# Design review: a minibinder for a Rhizobium pisi metallo-endopeptidase

The target, an ImmA/IrrE family metallo-endopeptidase from Rhizobium pisi, or possibly one domain of it: MGDTLPNFSDLFIGYEARIRAAFDRTVAASSVNLPPKLEFTEEHSSMLFKCKPSEASVTADWHGIASLWAMSQGVGRLCAAMFSARRSGQARLDFVDGSEAELGYHFIQEARAMAKPRDHRWNTYFPNPDLQSDRLIAGDVFFFRAIEWILAHEVGHIVSGHDDRAWTAQQAAMRRGKRIALQRAT

The starting binder, 70 residues long: MSDEDKEELADLLRSIVDLLKKFDGIDDDDDVDEGDSHAHYLIFALQPLIEELEDGDPFDFLDEVFFDRR

Here is the predicted structure of the unmutated complex.
């Protein structure tokens, strides 16, 4: 199976239009003068999204998109398992083989491994993105929230022209509940 | 969605963020690098969501969040 798997772009073709729509919404919200371009690649970069401010361009790697999607599906399954356990009066999750919790945990582990440059396979533990019965809506919601956050980050680089170090500091401050305005005088 | 449901979801998401940090090797006081895994994107996306839920703010995606299959 691994020798005949389609490109990740083919596997995720049904998500491309939605990702482009998320990008368009992000650009519309950002007050840019000229709309930046969104391009897709399969170079298997260690960075899911790259920004080229001088070219007003954002590049998305399909391997990173696939990894993020699989991880988001894993998070969705863990949430579903936790809700079910709490509603049933269970004090904690049951990670038996084949359980929703075990599947969720494994999806996160395997998605993390897939993000490495040398792992190009779609894992049989992952849900099939073409099969609606395999997807959790919560997973897609988490996926697109992450996509929107990343796209806002990359468009912010284009708007500000600041280097990645300043943007990384802003990300850390947001995690701690703070905002740091990008410094234009430094 | 009720305030209790929002608090329950926020607690669950905090647990998942802690799990994702273990996979990414991020502790609570580190800056997140453009990193070796994509877990940090979810961590950053989920933190504002958790804060919104704890503050009781409206949240549009809750109508579709779990077990809704379309």
């Amino acid at each position: 199976m691994g020798d005949t798997l389609p490109n990740f772009s083919d596997l995720f073709i049904g998500y491309e239009a939605r990702i482009r729509a998320a990008f368009d919404r992000t650009v519309a919200a950002s007050s840019v003068n000229l709309p930046p371009k969104l391009e897709f690649t399969e170079e298997h970069s260690s960075m899911l999204f790259k920004c080229k401010p001088s070219e007003a361009s954002v590049t998305a790697d399909w391997h990173g998109i696939a990894s993020l999607w699989a991880m988001s599906q894993g998070v969705g399954r863990l949430c579903a398992a936790m809700f079910s356990a709490r509603r049933s009066g269970q004090a904690r999750l049951d990670f038996v083989d084949g359980s929703e919790a075990e599947l969720g945990y494994h999806f996160i582990q395997e998605a993390r491994a897939m993000a490495k440059p040398r792992d190009h396979r779609w894992n049989t533990y992952f849900p099939n993105p073409d099969l609606q019965s395999d997807r959790l809506i919560a997973g897609d919601v988490f996926f697109f929230r992450a996509i929107e956050w990343i796209l806002a980050h990359e468009v912010g680089h284009i708007v500000s022209g600041h280097d990645d170090r300043a943007w990384t500091a802003q990300q850390a401050a947001m995690r701690r509940g703070k905002r740091i305005a990008l410094q234009r005088a430094t | 969605m009720s305030d209790e449901d929002k608090e329950e979801l926020a607690d669950l998401l905090r647990s998942i963020v802690d799990l994702l940090k273990k996979f990414d090797g991020i502790d609570d006081d580190d800056d997140v690098d453009e990193g070796d895994s994509h877990a940090h994107y979810l961590i950053f996306a989920l933190q504002p969501l958790i804060e919104e839920l704890e503050d009781g703010d409206p949240f549009d995606f809750l109508d579709e969040v779990f077990f809704d299959r379309r």

The site is mostly helical. The target offers nonpolar side chains such as M71, V75, M82, F83, I108, F142 and W149, interspersed with the positive charges of R86, R112 and R145. All structures and binding outcomes here are computed, and none is measured. Each step mutates the best design so far. Mutated residues always belong to the binder, and the partners they touch belong to the target.

## Around target M82, I108 and R145

Step 1 makes L12V in helix 1 and F66Y in helix 3. The starting binder has no reliable placement, so the old contacts are unknown. The variant is predicted to bind better, and both mutations are kept. V12 rests on target C79, M82 and R86, while Y66 only grazes I137. Valine may suit that patch, but the two effects cannot be separated.

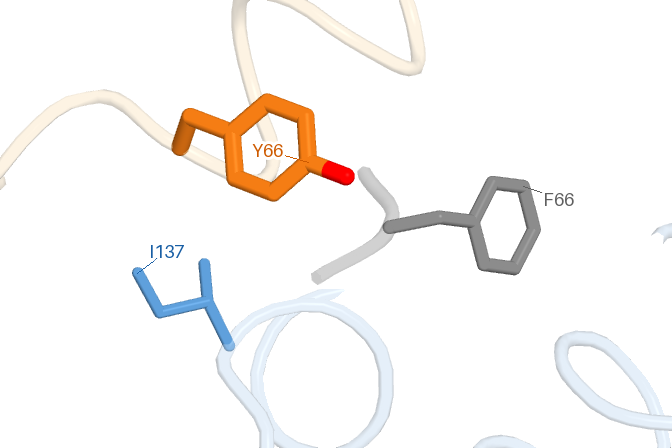
F66Y near target I137, with the old binder overlaid on the new pose, the old side chain gray, the new orange and target residues blue. In every panel, a dashed line is a polar contact in that particular model; the description keeps to bonds found in a majority of the models.

Step 2 makes D24F in helix 1, where the aspartate forms a salt bridge with target R112. This design is predicted to bind better and is carried forward. F24 lies against M71, I108 and R112, suggesting that covering nonpolar surface here is worth more than pairing charges.

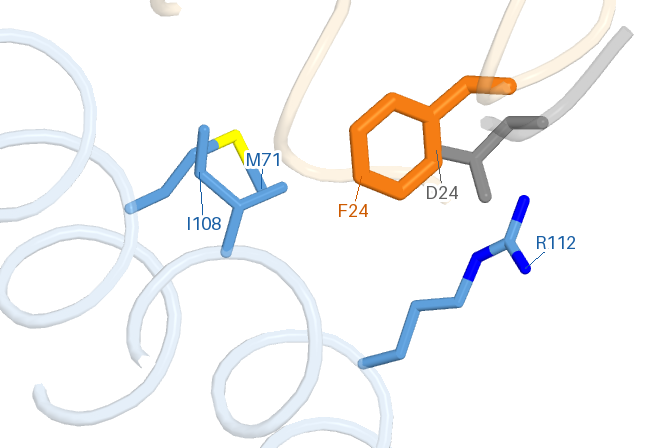
D24F beside target M71, I108 and R112.

Step 3 tries L49E in helix 2, replacing a leucine that touches target F142 and R145. Predicted binding is essentially unchanged, so leucine stays. E49 forms a salt bridge with R145 but leaves F142, and binder E52 loses its own bridge to R145. One charge pair probably just replaces another.

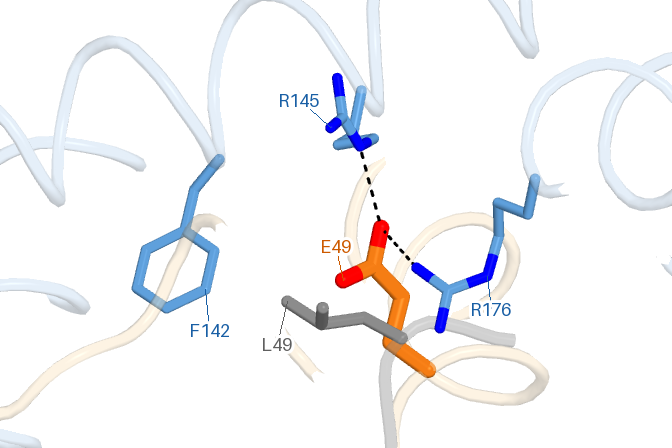
L49E with target F142, R145 and R176.

Step 4 combines L9F in helix 1 with the loop mutations D36Y and F59D. L9 grazes target C79 and F83, D36 rests on S46, and F59 brushes R145. The combination is predicted to bind better and is kept. In a shifted pose, F9 meets F83, Y36 meets W149, and D59 forms a salt bridge with R145. Both aromatic packing and charge pairing could contribute.

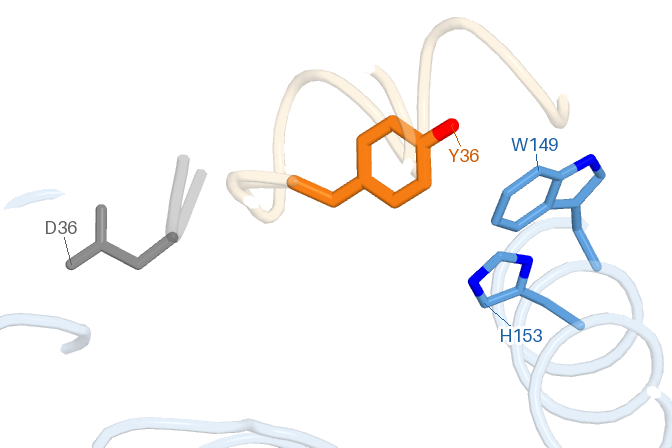
D36Y near target W149 and H153, with the old binder overlaid on the new pose.

## The helix 1 face and its surroundings

Step 5 makes V12W, S15I and F24Q. V12 sits on target C79, M82 and F83, S15 on M82, and F24 on M71, I108 and R112. The result is predicted to bind far worse and is dropped. The pose moves, W12 trades C79 for R86, and I15 stays on M82. Q24 hydrogen-bonds with I108, Q109 and R112 but leaves M71. Excess bulk at 12 or lost nonpolar cover at 24 may be responsible.

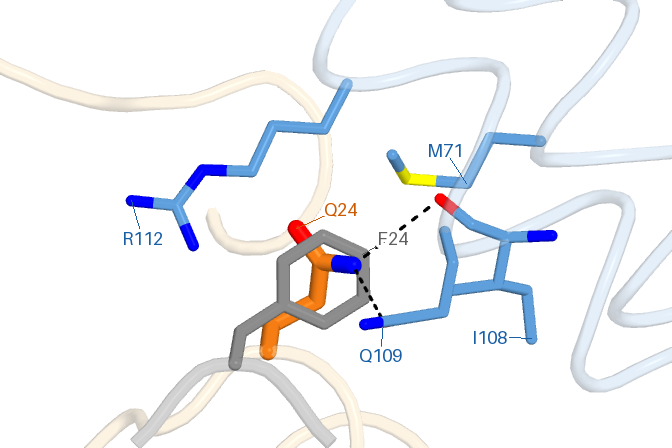
F24Q among target M71, I108, Q109 and R112.

Step 6 pairs L19I in helix 1 with P48S in helix 2. L19 touches target M82, and P48 has no lasting partner. The pair is predicted to bind better, and both carry forward. I19 reaches L93, S48 skims R145 and W149, and binder Y41 gains contact with target H153. Removing a proline may relax helix 2, though this is not tested alone.

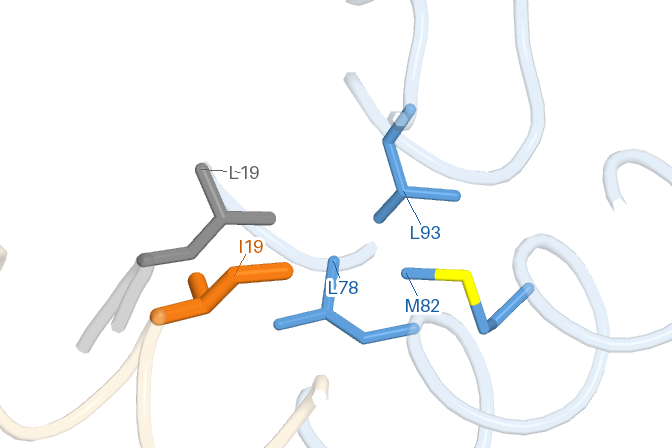
L19I with target L78, M82 and L93.

Step 7 reverses two charges with K22E and R70E. K22, in helix 1, lies near the similarly charged target R92, while terminal R70 has no stable contact. The prediction hardly moves, and neither is kept. E22 finds no partner and E70 only brushes R87. Any relief from repulsion may be offset by binder E8 losing its salt bridge to R87.

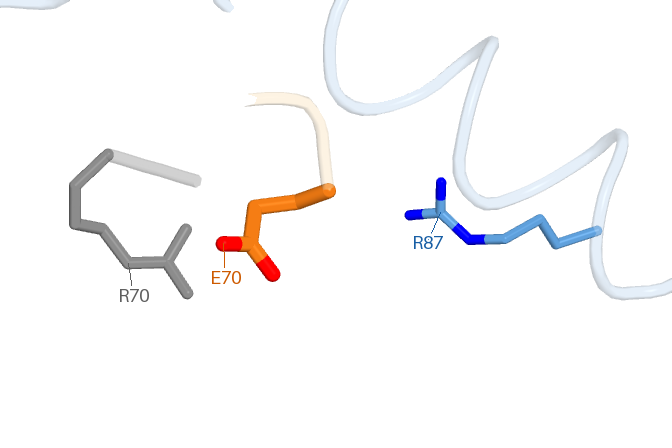
R70E near target R87, with the old binder overlaid on the new pose.

Step 8 spans all three helices with S15Q, I16A, H38G and F61I. S15 touches target M82, I16 touches L78, C79 and M82, and F61 touches V141. H38 lies against L48, G64, S67, L68 and M71, hydrogen-bonding to S67. This variant is predicted to bind better and becomes the best design so far. Q15 keeps M82, while A16, G38 and I61 make only light contact. Binder I19 moves from target L93 to L78, and binder E8 gains packing against R86. Smaller side chains may let the helices settle, but the contacts do not clearly explain the gain.

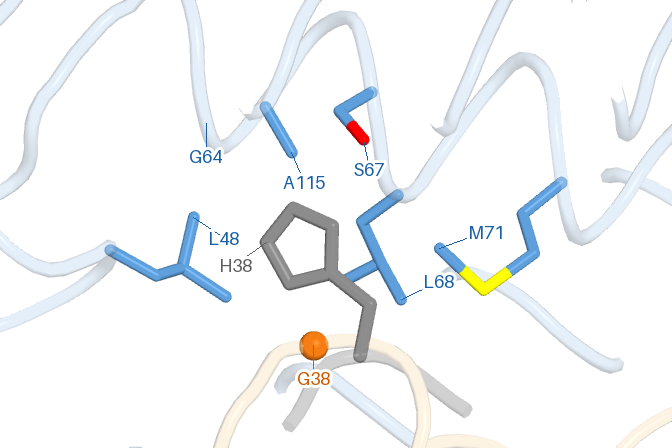
H38G with target L48, G64, S67, L68 and M71.

## The helix 2 face and the F83 patch

Step 9 makes F9R and Y41N. F9 rests on target F83, and Y41, in helix 2, spans W149, I150 and H153. The design is predicted to bind far worse and is discarded. The pose shifts, R9 has no stable partner, and N41 retains only I150. Losing aromatic packing at either position is a plausible cause.

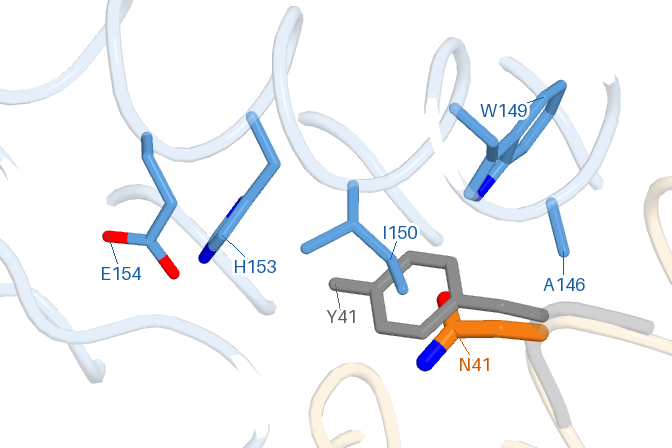
Y41N beside target W149, I150 and H153.

Step 10 enlarges two residues through A45V and L62F. A45, in helix 2, sits against target R145 and A146, and L62, in helix 3, grazes V141. Predicted binding is worse, so neither stays. V45 keeps the same partners and F62 brushes R145, but binder Y41, L42 and L49 lose H153, S72 and R145 respectively. Valine may wedge helix 2 away from the surface.

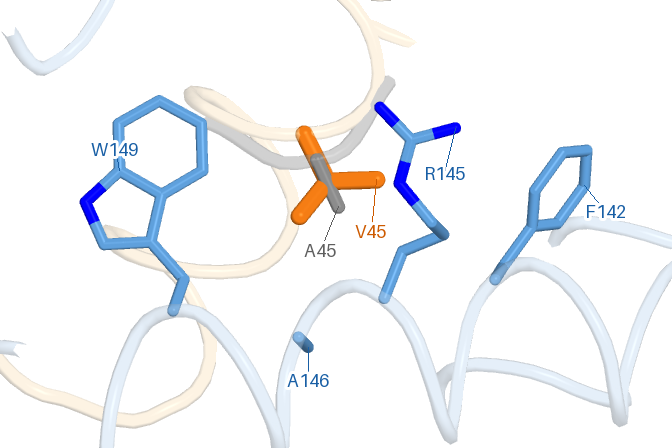
A45V with target F142, R145, A146 and W149.

Step 11 combines E8P, L13A, Y41F and L62I. E8 touches target F83 and forms a salt bridge with R86, L13 touches F142, Y41 spans W149, I150 and H153, and L62 grazes V141. The set is predicted to bind far worse and is dropped. P8 touches R86 without the bridge, A13 and I62 lose contact, and F41 keeps the tyrosine's partners. Helix 1 is the likelier source, since proline can distort it and alanine removes packing.

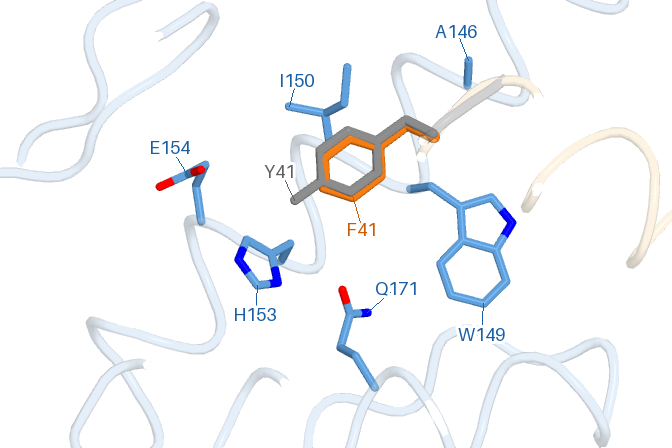
Y41F near target W149, I150, H153 and Q171.

Step 12 makes Q15K, F44T and R69F. Q15 touches target M82, and F44 touches W149. In the tail, R69 rests on A80 and L136 and pairs with E100, close to the positive R77. The variant is predicted to bind about as well and is not adopted. K15 keeps M82 but approaches R86, T44 keeps W149, and F69 covers C79, A80, F83 and A138. New packing may balance the lost salt bridge and the repulsion at 15.

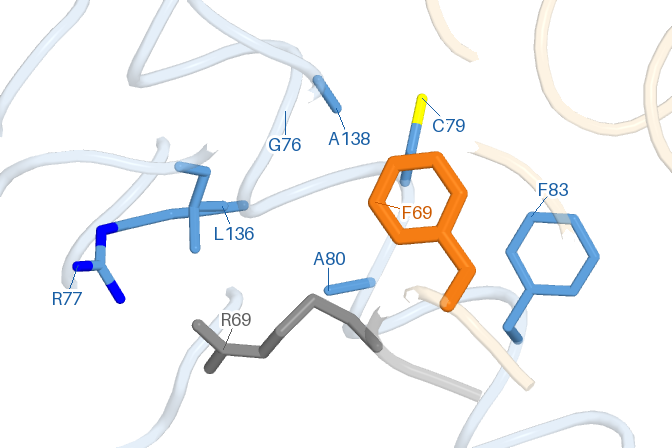
R69F among target R77, C79, A80, F83, L136 and A138.

Step 13 tries V12F, Y41R and E52D. V12 sits on target C79, M82 and F83, Y41 spans W149, I150 and H153, and E52 pairs with R145. Far worse binding is predicted, and none is retained. In the shifted pose, F12 trades C79 for R86, R41 touches only I150, and D52 preserves the salt bridge. Bulk at 12 and loss of the ring at 41 are both suspects, echoing steps 5 and 9.

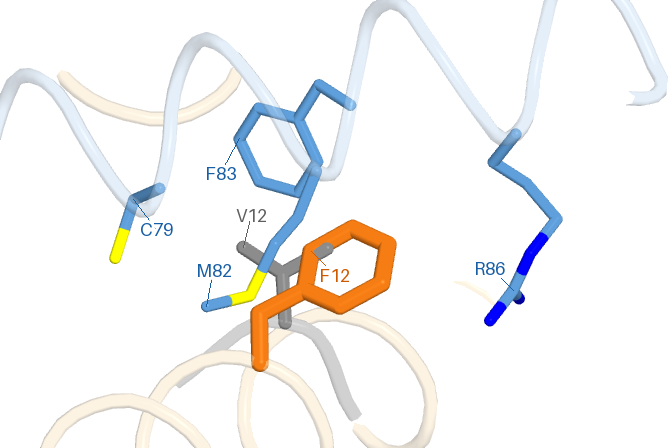
V12F with target C79, M82, F83 and R86.

Step 14 mutates neighbours with Y41M and L42T. Y41 covers its W149 patch, while L42 contacts target M71, S72 and F142. This pair is predicted to bind far worse and is set aside. M41 holds only I150, and T42 only M71. Helix 2 probably needs broader nonpolar cover than these side chains supply.

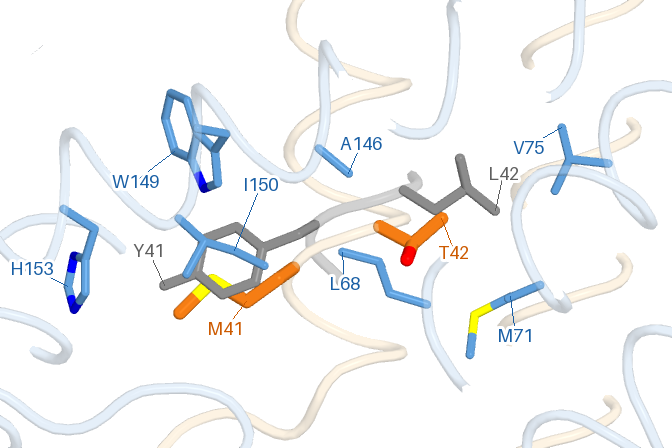
Y41M and L42T with target M71, V75, W149, I150 and H153.

Step 15 combines Y41F and L49E, where Y41 touches target W149, I150 and H153, and L49 touches F142 and R145. The design is predicted to bind worse and is not kept. F41 preserves the ring contacts, while E49 gives up packing for a salt bridge to R145. L49E is neutral in step 3, so the cost may depend on the changed background or the pairing with F41.

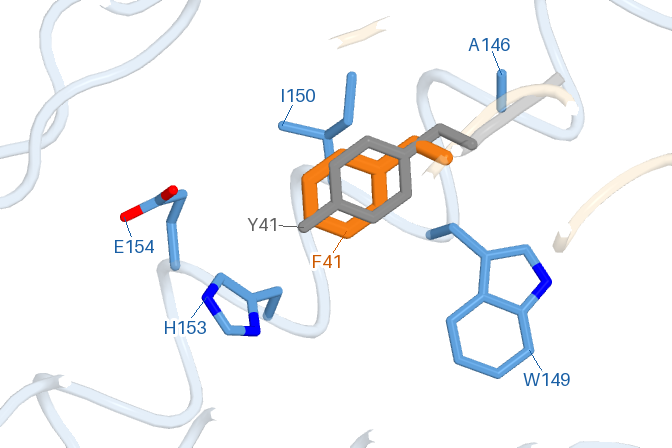
Y41F beside target A146, W149, I150, H153 and E154.

## Helix 3 and the loops

Step 16 makes I61V, trimming a helix 3 residue that skims target V141 and R145. Predicted binding is much the same, and isoleucine stays. V61 rests on V141, so the extra carbon seems to matter little.

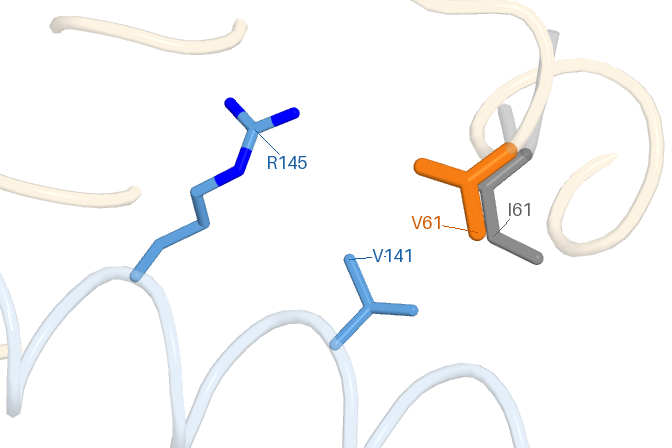
I61V near target V141 and R145.

Step 17 makes D33N, Y41F and R69N. Loop residue D33 has no lasting partner, Y41 covers its W149 patch, and R69 touches target A80 and L136 and pairs with E100. No clear change in binding is predicted, and the mutations are not adopted. N33 brushes R165 and A169, and F41 keeps the ring contacts. N69 hydrogen-bonds to the backbone of G76 and A80, perhaps compensating for the lost salt bridge. The tyrosine hydroxyl appears dispensable, at least in this combination.

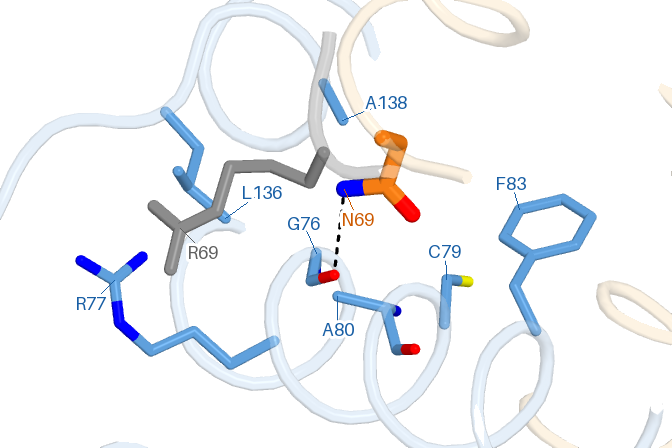
R69N with target G76, C79, A80, F83 and A138.

## The interface as a whole

The best design overall comes from step 8: MSDEDKEEFADVLRQAVDILKKFFGIDDDDDVDEGYSGAHYLIFALQSLIEELEDGDPDDILDEVYFDRR

It carries L9F, L12V, S15Q, I16A, L19I, D24F, D36Y, H38G, P48S, F59D, F61I and F66Y. It is predicted to bind far better than the start, with a confidently modelled interface.

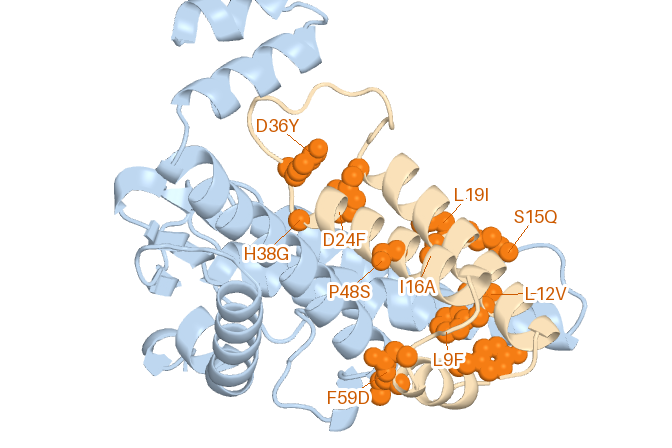
The final complex, with the target pale blue, the binder pale orange and side chains that differ from the start as orange spheres.

The predictions favor a broad nonpolar face built from binder helices 1 and 2. On helix 1, phenylalanine at 24, against target M71, I108 and R112, is the only gain isolated by a single mutation. Grouped mutations support an aromatic ring at 9 and a compact valine at 12, with L13, I19, L20 and F23 extending the face.

On helix 2, they favor an aromatic ring at 41 across target W149, I150 and H153, leucines at 42 and 49 against F142, and a small residue at 45. Acidic residues complement this packing, with binder E8 pairing with target R86, and E52 and D59 with R145. Positions 61 and 69 appear more tolerant.

The changes to avoid, all inferred from combined mutations, are large rings at 12, non-aromatic residues at 41, added bulk at 45, proline within helix 1, and polar replacements at 9, 24 or 42. In these predictions, a new hydrogen bond or salt bridge seldom repays the loss of well-placed nonpolar packing.